Q: The target is a DUF6221 family protein, with this sequence: MELMTLTEFLLSRIAEDEARADDAWKAVDNGAIVWDRIHPDVRAALWPPARVLAECEAKRRIVESARRLGTRGGVTPEELLGNLALPYADHPDYDEAWRV

The starting design is a 94-residue minibinder: SNMTLSQYILKHLMEVLKEVVEETPELSDEVKAEIKAVFDEYFSDDMTVADARAVLDEIEDIIAENGVDAEQLEKNIATLDFLLPRVEEIAAQE

Folding the sequences together gives this model.
């Protein structure tokens, strides 16, 4: 499977996650009562929308770094990005060939 | 054995949403009763993320079908919908 197809898949999934997290973040920022009522121990187990957005930015940077660096220390871009794709393995466009 | 962490979290999230629904002034008593029936249908100690997502979807349908403008409730539903993938990740580790 080509590196560009895996890259396009990841960027699409990241964008979808960002859109959902951005909508939820605006809801929390605008006083969504449910978040304030969740028990602190449960909130600690859950990730706030801002953390998800930060993780999406980190994923984007990893994707771009893998493209620029190529193979380093025996790790290929395909192997690195294939691991990054694991959270999205249930998506209908996911290719099991990416699973390392 | 006791509830898993993911089951405990789901139960807690649904109870909080149920409270928010009860407190939503835009909802008539009839609409509130219809929504409570959705909770009664899906609520169990074995509740899955898929069940919780179905609850959220049915509440949205009820709001839309009754022409209710419940902006605050919609924000709460969106927040919960955002949290469900994290609950699913927790469940997968169990």
């Amino acid at each position: 499977m080509e590196l560009m197809t895996l890259t396009e898949f990841l960027l699409s999934r990241i964008a979808e996650d960002e859109a959902r997290a951005d909508d939820a973040w605006k809801a929390v920022d605008n006083g969504a009562i449910v978040w304030d009522r969740i028990h602190p121990d449960v909130r600690a187990a859950l990730w706030p929308p801002a953390r998800v957005l930060a993780e999406c930015e980190a994923k984007r940077r990893i994707v771009e770094s893998a493209r620029r660096l190529g193979t380093r220390g025996g790790v290929t871009p395909e192997e690195l990005l294939g691991n990054l794709a694991l959270p999205y393995a249930d998506h209908p466009d996911y290719d099991e060939a990416w699973r390392v | 054995s006791n509830m898993t962490l993911s089951q405990y979290i789901l139960k807690h999230l649904m109870e909080v949403l149920k409270e928010v629904v009860e407190e939503t002034p835009e909802l008539s008593d009839e609409v509130k009763a219809e929504i409570k029936a959705v909770f009664d249908e899906y609520f169990s100690d074995d509740m899955t993320v898929a069940d919780a997502r179905a609850v959220l979807d049915e509440i949205e349908d009820i709001i839309a079908e009754n022409g209710v403008d419940a902006e605050q409730l919609e924000k709460n539903i969106a927040t919960l919908d955002f949290l469900l993938p994290r609950v699913e990740e927790i469940a997968a580790q169990e």

How does it sit on the target?

A: All structures and outcomes here come from computation rather than measurement. The binder docks through helices 1 and 4. On helix 1, Y8, I9, H12, L13 and V16 cover a surface including target V34, I38, V42 and L46, while binder E19 and E23 form salt bridges with target R37. Helix 4 runs from Q72 and N76, which hydrogen-bond to the target backbone between G31 and V34, to F82, L83 and R86, which meet the region around target L46 to P49.

Q: What does the binder mutation H12Y do?

A: The modelled interface deteriorates. Binder H12 nestles against target I38, H39 and V42 and hydrogen-bonds to the H39 backbone. Tyrosine may be too long to reproduce that arrangement, but the variant cannot be placed reliably, so its contacts are unknown. The starting design remains the baseline, the best so far, on which each trial builds.

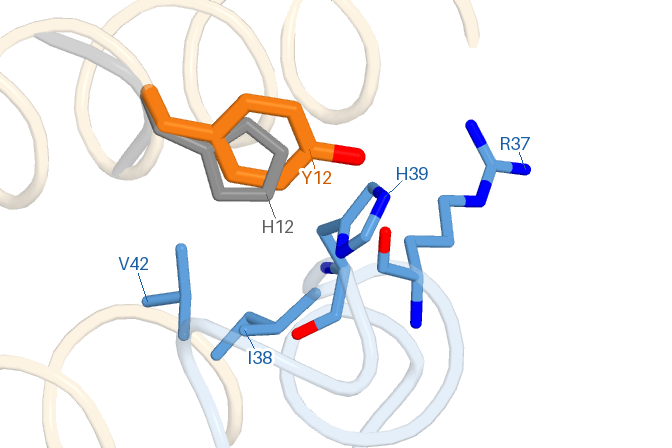
H12Y, overlaid on the earlier pose, with the old side chain gray, the new one orange and target R37, I38, H39 and V42 blue. Only one of the repeated predictions is pictured each time, with dashes for its possible hydrogen bonds; the text counts only contacts that most of the models share.

Q: What about K75T, on helix 4?

A: The modelled interface is essentially unchanged. Lysine lies against target A27 and N30, whereas the shorter threonine meets target A32. The exchange appears even, and the baseline keeps K75.

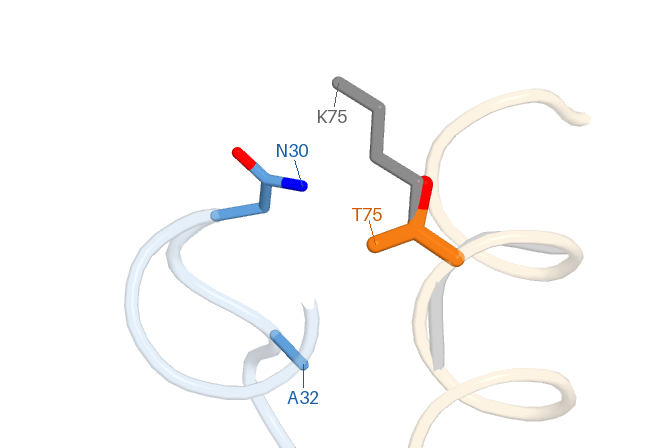
K75T near target N30 and A32, with the old binder overlaid on the new pose.

Q: And K75H?

A: Again the modelled interface holds level. Histidine keeps target A27 and trades N30 for A32. Nearby, binder T79 gains target A27 and A32, while binder N76 loses A32. Position 75 seems tolerant of different chemistries, and lysine stays.

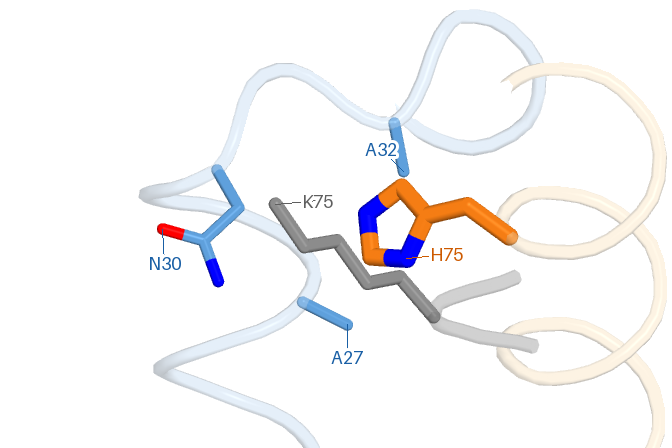
K75H beside target A27, N30 and A32.

Q: How does L80F fare?

A: It leaves the modelled interface about where it was. Leucine and phenylalanine both rest on target V34, and binder N76 loses its contact with target A32. The ring finds no new partner, which may be why the extra bulk adds nothing. L80 is retained.

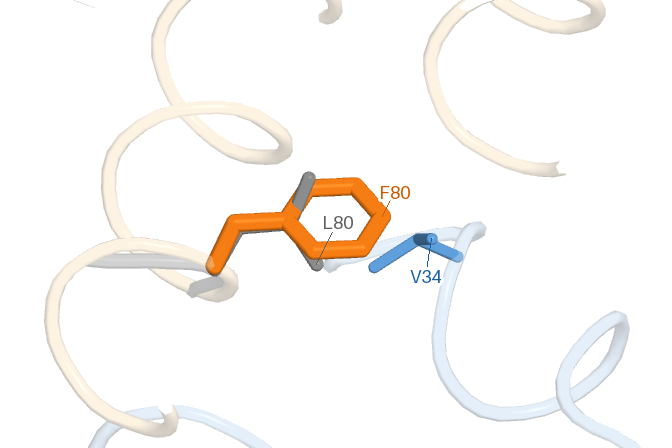
L80F beside target V34, with the old binder overlaid on the new pose.

Q: What happens with R86Q?

A: The modelled interface improves. Arginine hydrogen-bonds to the backbone of target A45 and lies along L46 and W47. Glutamine still touches target W47 and bonds to that residue's backbone instead. A shorter, neutral side chain plausibly suits this loop better. R86Q enters the baseline.

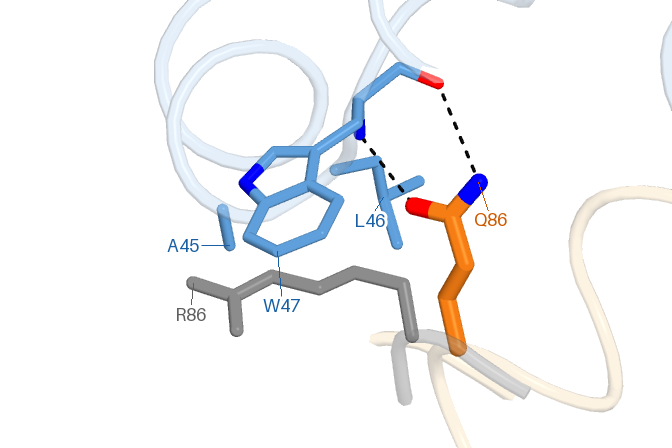
R86Q with target A45, L46 and W47.

Q: Back on helix 1, what does V16L do?

A: It improves the modelled interface. Valine touches target V34 and R37, and leucine extends to I38 as well, probably filling out the nonpolar patch. Elsewhere, binder D81 gains a salt bridge with target R20 and binder T79 loses target V34, so the benefit may not be purely local. V16L is carried forward.

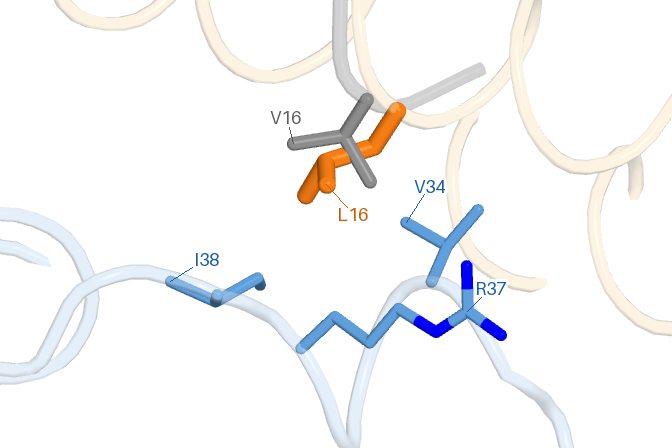
V16L against target V34, R37 and I38.

Q: And T79V?

A: The modelled interface improves with it. In the baseline, threonine only grazes target A24, A27, V28, A32 and W35, whereas valine settles against target V34. Swapping a hydroxyl for a methyl at nearly constant size likely suits these nonpolar surroundings. The baseline now carries V16L+T79V+R86Q.

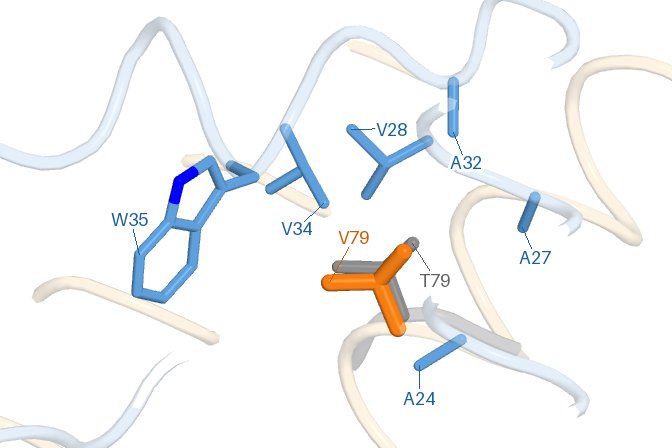
T79V among target A24, A27, V28, A32, V34 and W35.

Q: What comes of E19L?

A: The modelled interface deteriorates sharply. Binder E19 forms a salt bridge with target R37, which leucine cannot do. Losing that charge pair is a reasonable explanation, though the variant yields no dependable placement in which to check it. E19 stays.

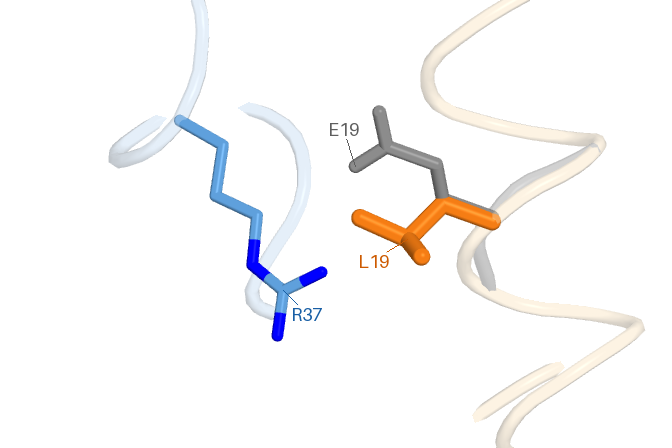
E19L near target R37, with the variant overlaid on the earlier pose.

Q: What about Q72N+Q86F?

A: Together they make the modelled interface deteriorate greatly. Binder position 72 is marginal either way, brushing target N30, G31 and A32 before, and G31 and I33 after. Binder F86 touches target W47 and V52 but forfeits the hydrogen bond to the W47 backbone. Binder I90 gains target A45, while binder F82 loses target P48. The missing bond is a plausible cause, but this trial cannot separate the mutations. Neither is kept.

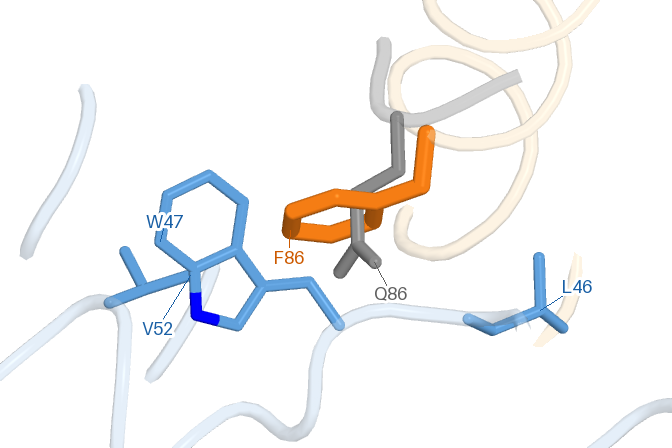
Q86F with target L46, W47 and V52.

Q: How does L13Y turn out?

A: The modelled interface deteriorates, so leucine remains. Both side chains contact target I38, and the contacts do not explain the difference.

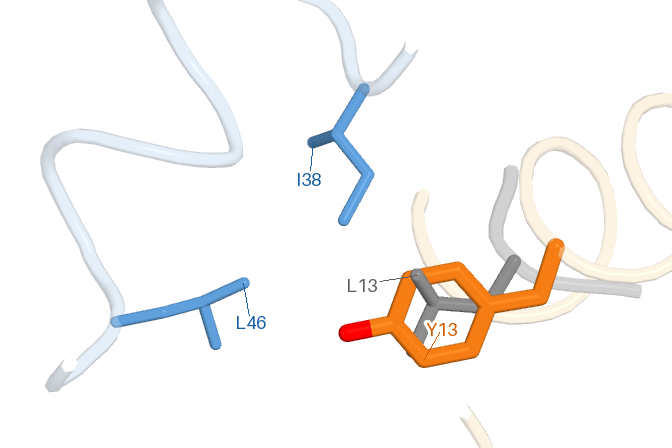
L13Y near target I38 and L46.

Q: And L16M+L83W?

A: With this pair, the modelled interface deteriorates. Methionine keeps leucine's contacts with target V34, R37 and I38. Tryptophan keeps target W35 and L46 and reaches I38, but binder H12 and L13 both lose I38. The large ring may crowd helix 1 away from that residue, although methionine could also contribute. Both mutations are dropped.

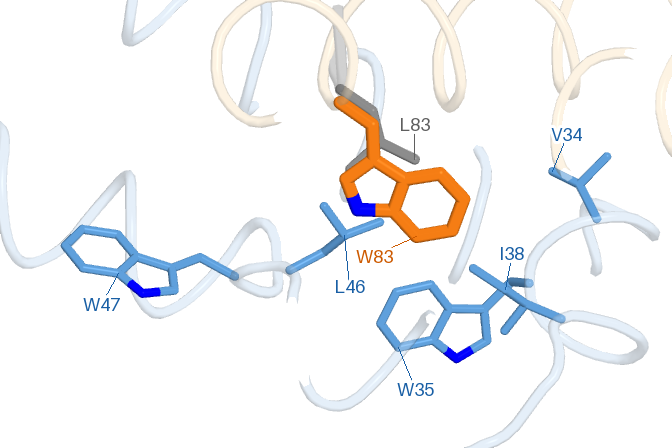
L83W among target V34, W35, I38, L46 and W47.

Q: What does the reversal Q86R do on the present baseline?

A: The modelled interface deteriorates by a large margin. Arginine resumes its bond to the target A45 backbone and its contacts with L46 and W47, giving up the bond to the W47 backbone. This supports the inference that where the hydrogen bond lands matters more than how much of the loop is touched. Q86 stays.

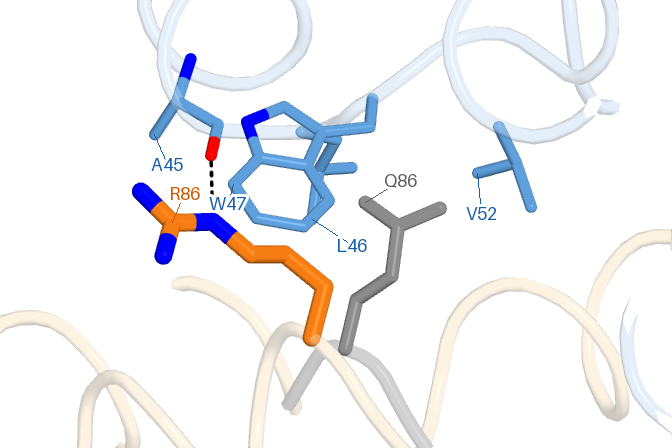
Q86R with target A45, L46, W47 and V52.

Q: What happens with F82R?

A: The modelled interface deteriorates steeply. Phenylalanine sits among target R20, A21, A24, P48, P49 and V52, whereas arginine lies against target D23 and A27. Binder Q86 loses both its bond and its contact with target W47, and binder K75 loses target A27, though binder V79 gains target A32. A charged group seems ill suited to the largely nonpolar pocket, and the baseline keeps F82.

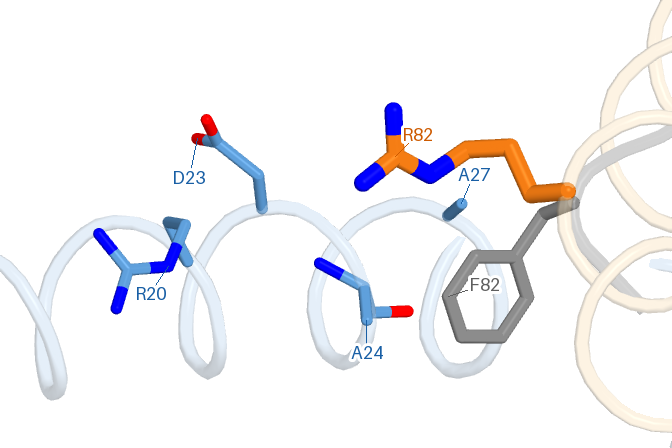
F82R near target R20, D23, A24 and A27, with the old binder overlaid on the new pose.

Q: What about L16V+N76E?

A: The modelled interface improves. Valine, back at binder position 16, now reaches target V34, R37 and I38 just as leucine does. Glutamate preserves asparagine's contacts with target A32 and V34 and its hydrogen bonds to the I33 and V34 backbone, and it also leans against I33. A carboxylate is a good acceptor for backbone NH groups near the start of a helix, which may explain the gain, but N76E is not tested alone. Both mutations enter the baseline.

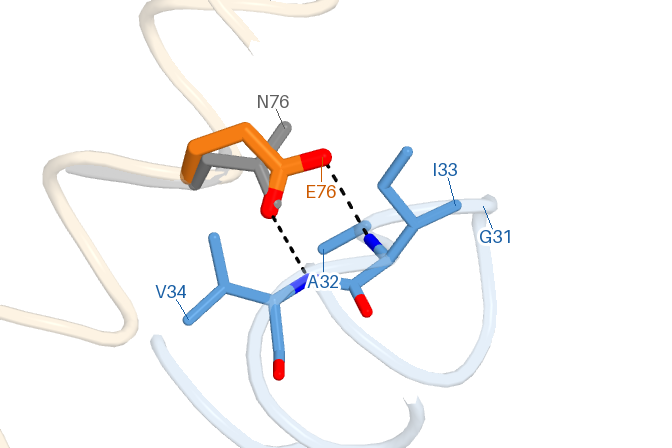
N76E with target G31, A32, I33 and V34.

Q: And E76Q?

A: Here the modelled interface deteriorates. Glutamine retains the backbone bonds to target I33 and V34 but no longer rests against I33, and binder Q72 loses its bond to the target G31 backbone. Since the side chains are nearly the same size, glutamate's charge or bonding geometry probably matters. E76 stays.

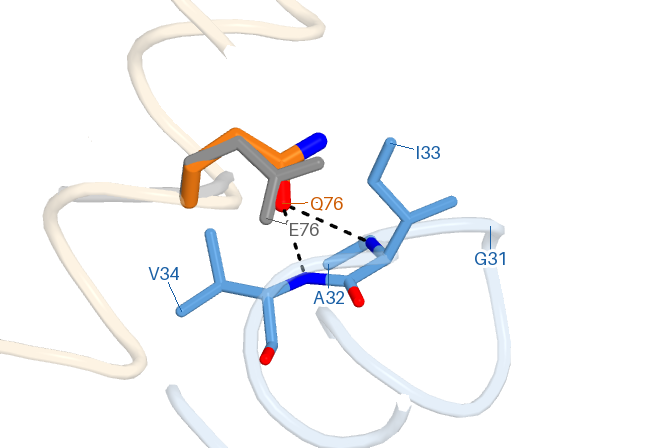
E76Q beside target G31, A32, I33 and V34.

Q: What does L13G+F82A do?

A: The modelled interface deteriorates severely, and the binder adopts a different pose. Binder position 13 leaves target I38 and merely skims R61, while binder position 82 leaves its pocket for target E55. Both mutations remove nonpolar bulk, and glycine can also destabilize a helix, so the blame cannot be assigned to either alone. Neither is adopted.

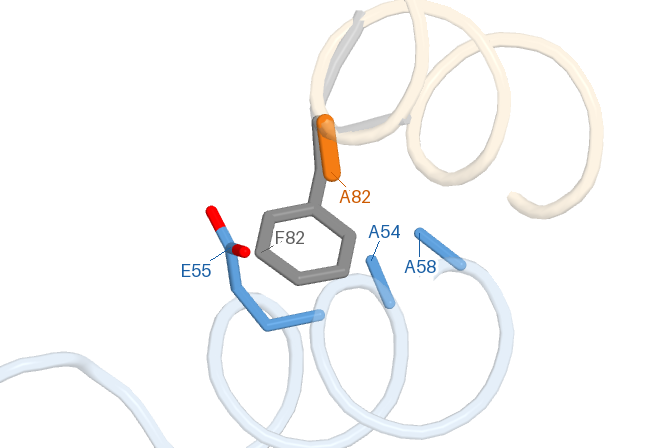
F82A near target A54, E55 and A58, with the old binder overlaid on the new pose.

Q: Which design is best overall?

A: The one carrying N76E+T79V+R86Q, with position 16 back at its original valine. Its modelled interface improves greatly on the start and is predicted with confidence.

Its sequence is: SNMTLSQYILKHLMEVLKEVVEETPELSDEVKAEIKAVFDEYFSDDMTVADARAVLDEIEDIIAENGVDAEQLEKEIAVLDFLLPQVEEIAAQE

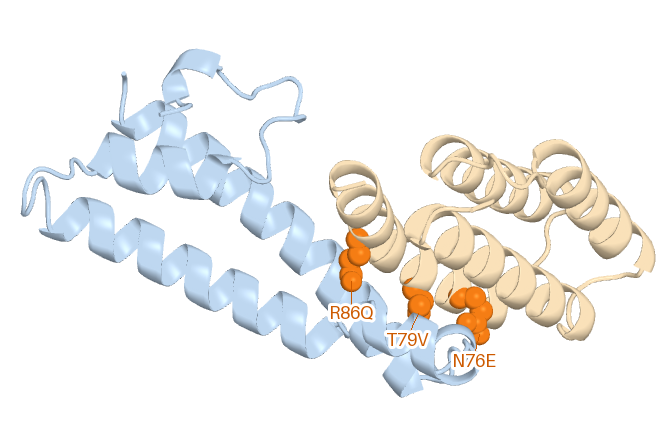
The final complex, with the target pale blue, the binder pale orange and the side chains changed by N76E+T79V+R86Q as orange spheres.

Q: What does this target want from a binder?

A: The predictions favor a nonpolar center flanked by well-placed polar groups. On binder helix 4, that means phenylalanine at 82 in the pocket around target A24, P48 and V52, and leucine at 83 against target W35 and L46. To either side, they favor glutamate at 76 bonding to the target I33 and V34 backbone, and glutamine at 86 bonding to the target W47 backbone. Valine is preferred to threonine at binder position 79, although it is not among the final design's clear contacts.

On binder helix 1, the favored arrangement has histidine at 12 bonding to the target H39 backbone, aliphatic side chains at 13 and 16 over target I38, and glutamate at 19 pairing with target R37, alongside binder E23. Binder positions 75 and 80 tolerate the substitutions tried without benefiting.

The predictions argue against arginine at binder position 82 or 86, tyrosine at 12 or 13, and the neutral replacements tried at 19 and 76. Paired mutations also suggest caution, with less certainty about each cause, over tryptophan at 83, phenylalanine at 86 and very small residues at 13 and 82.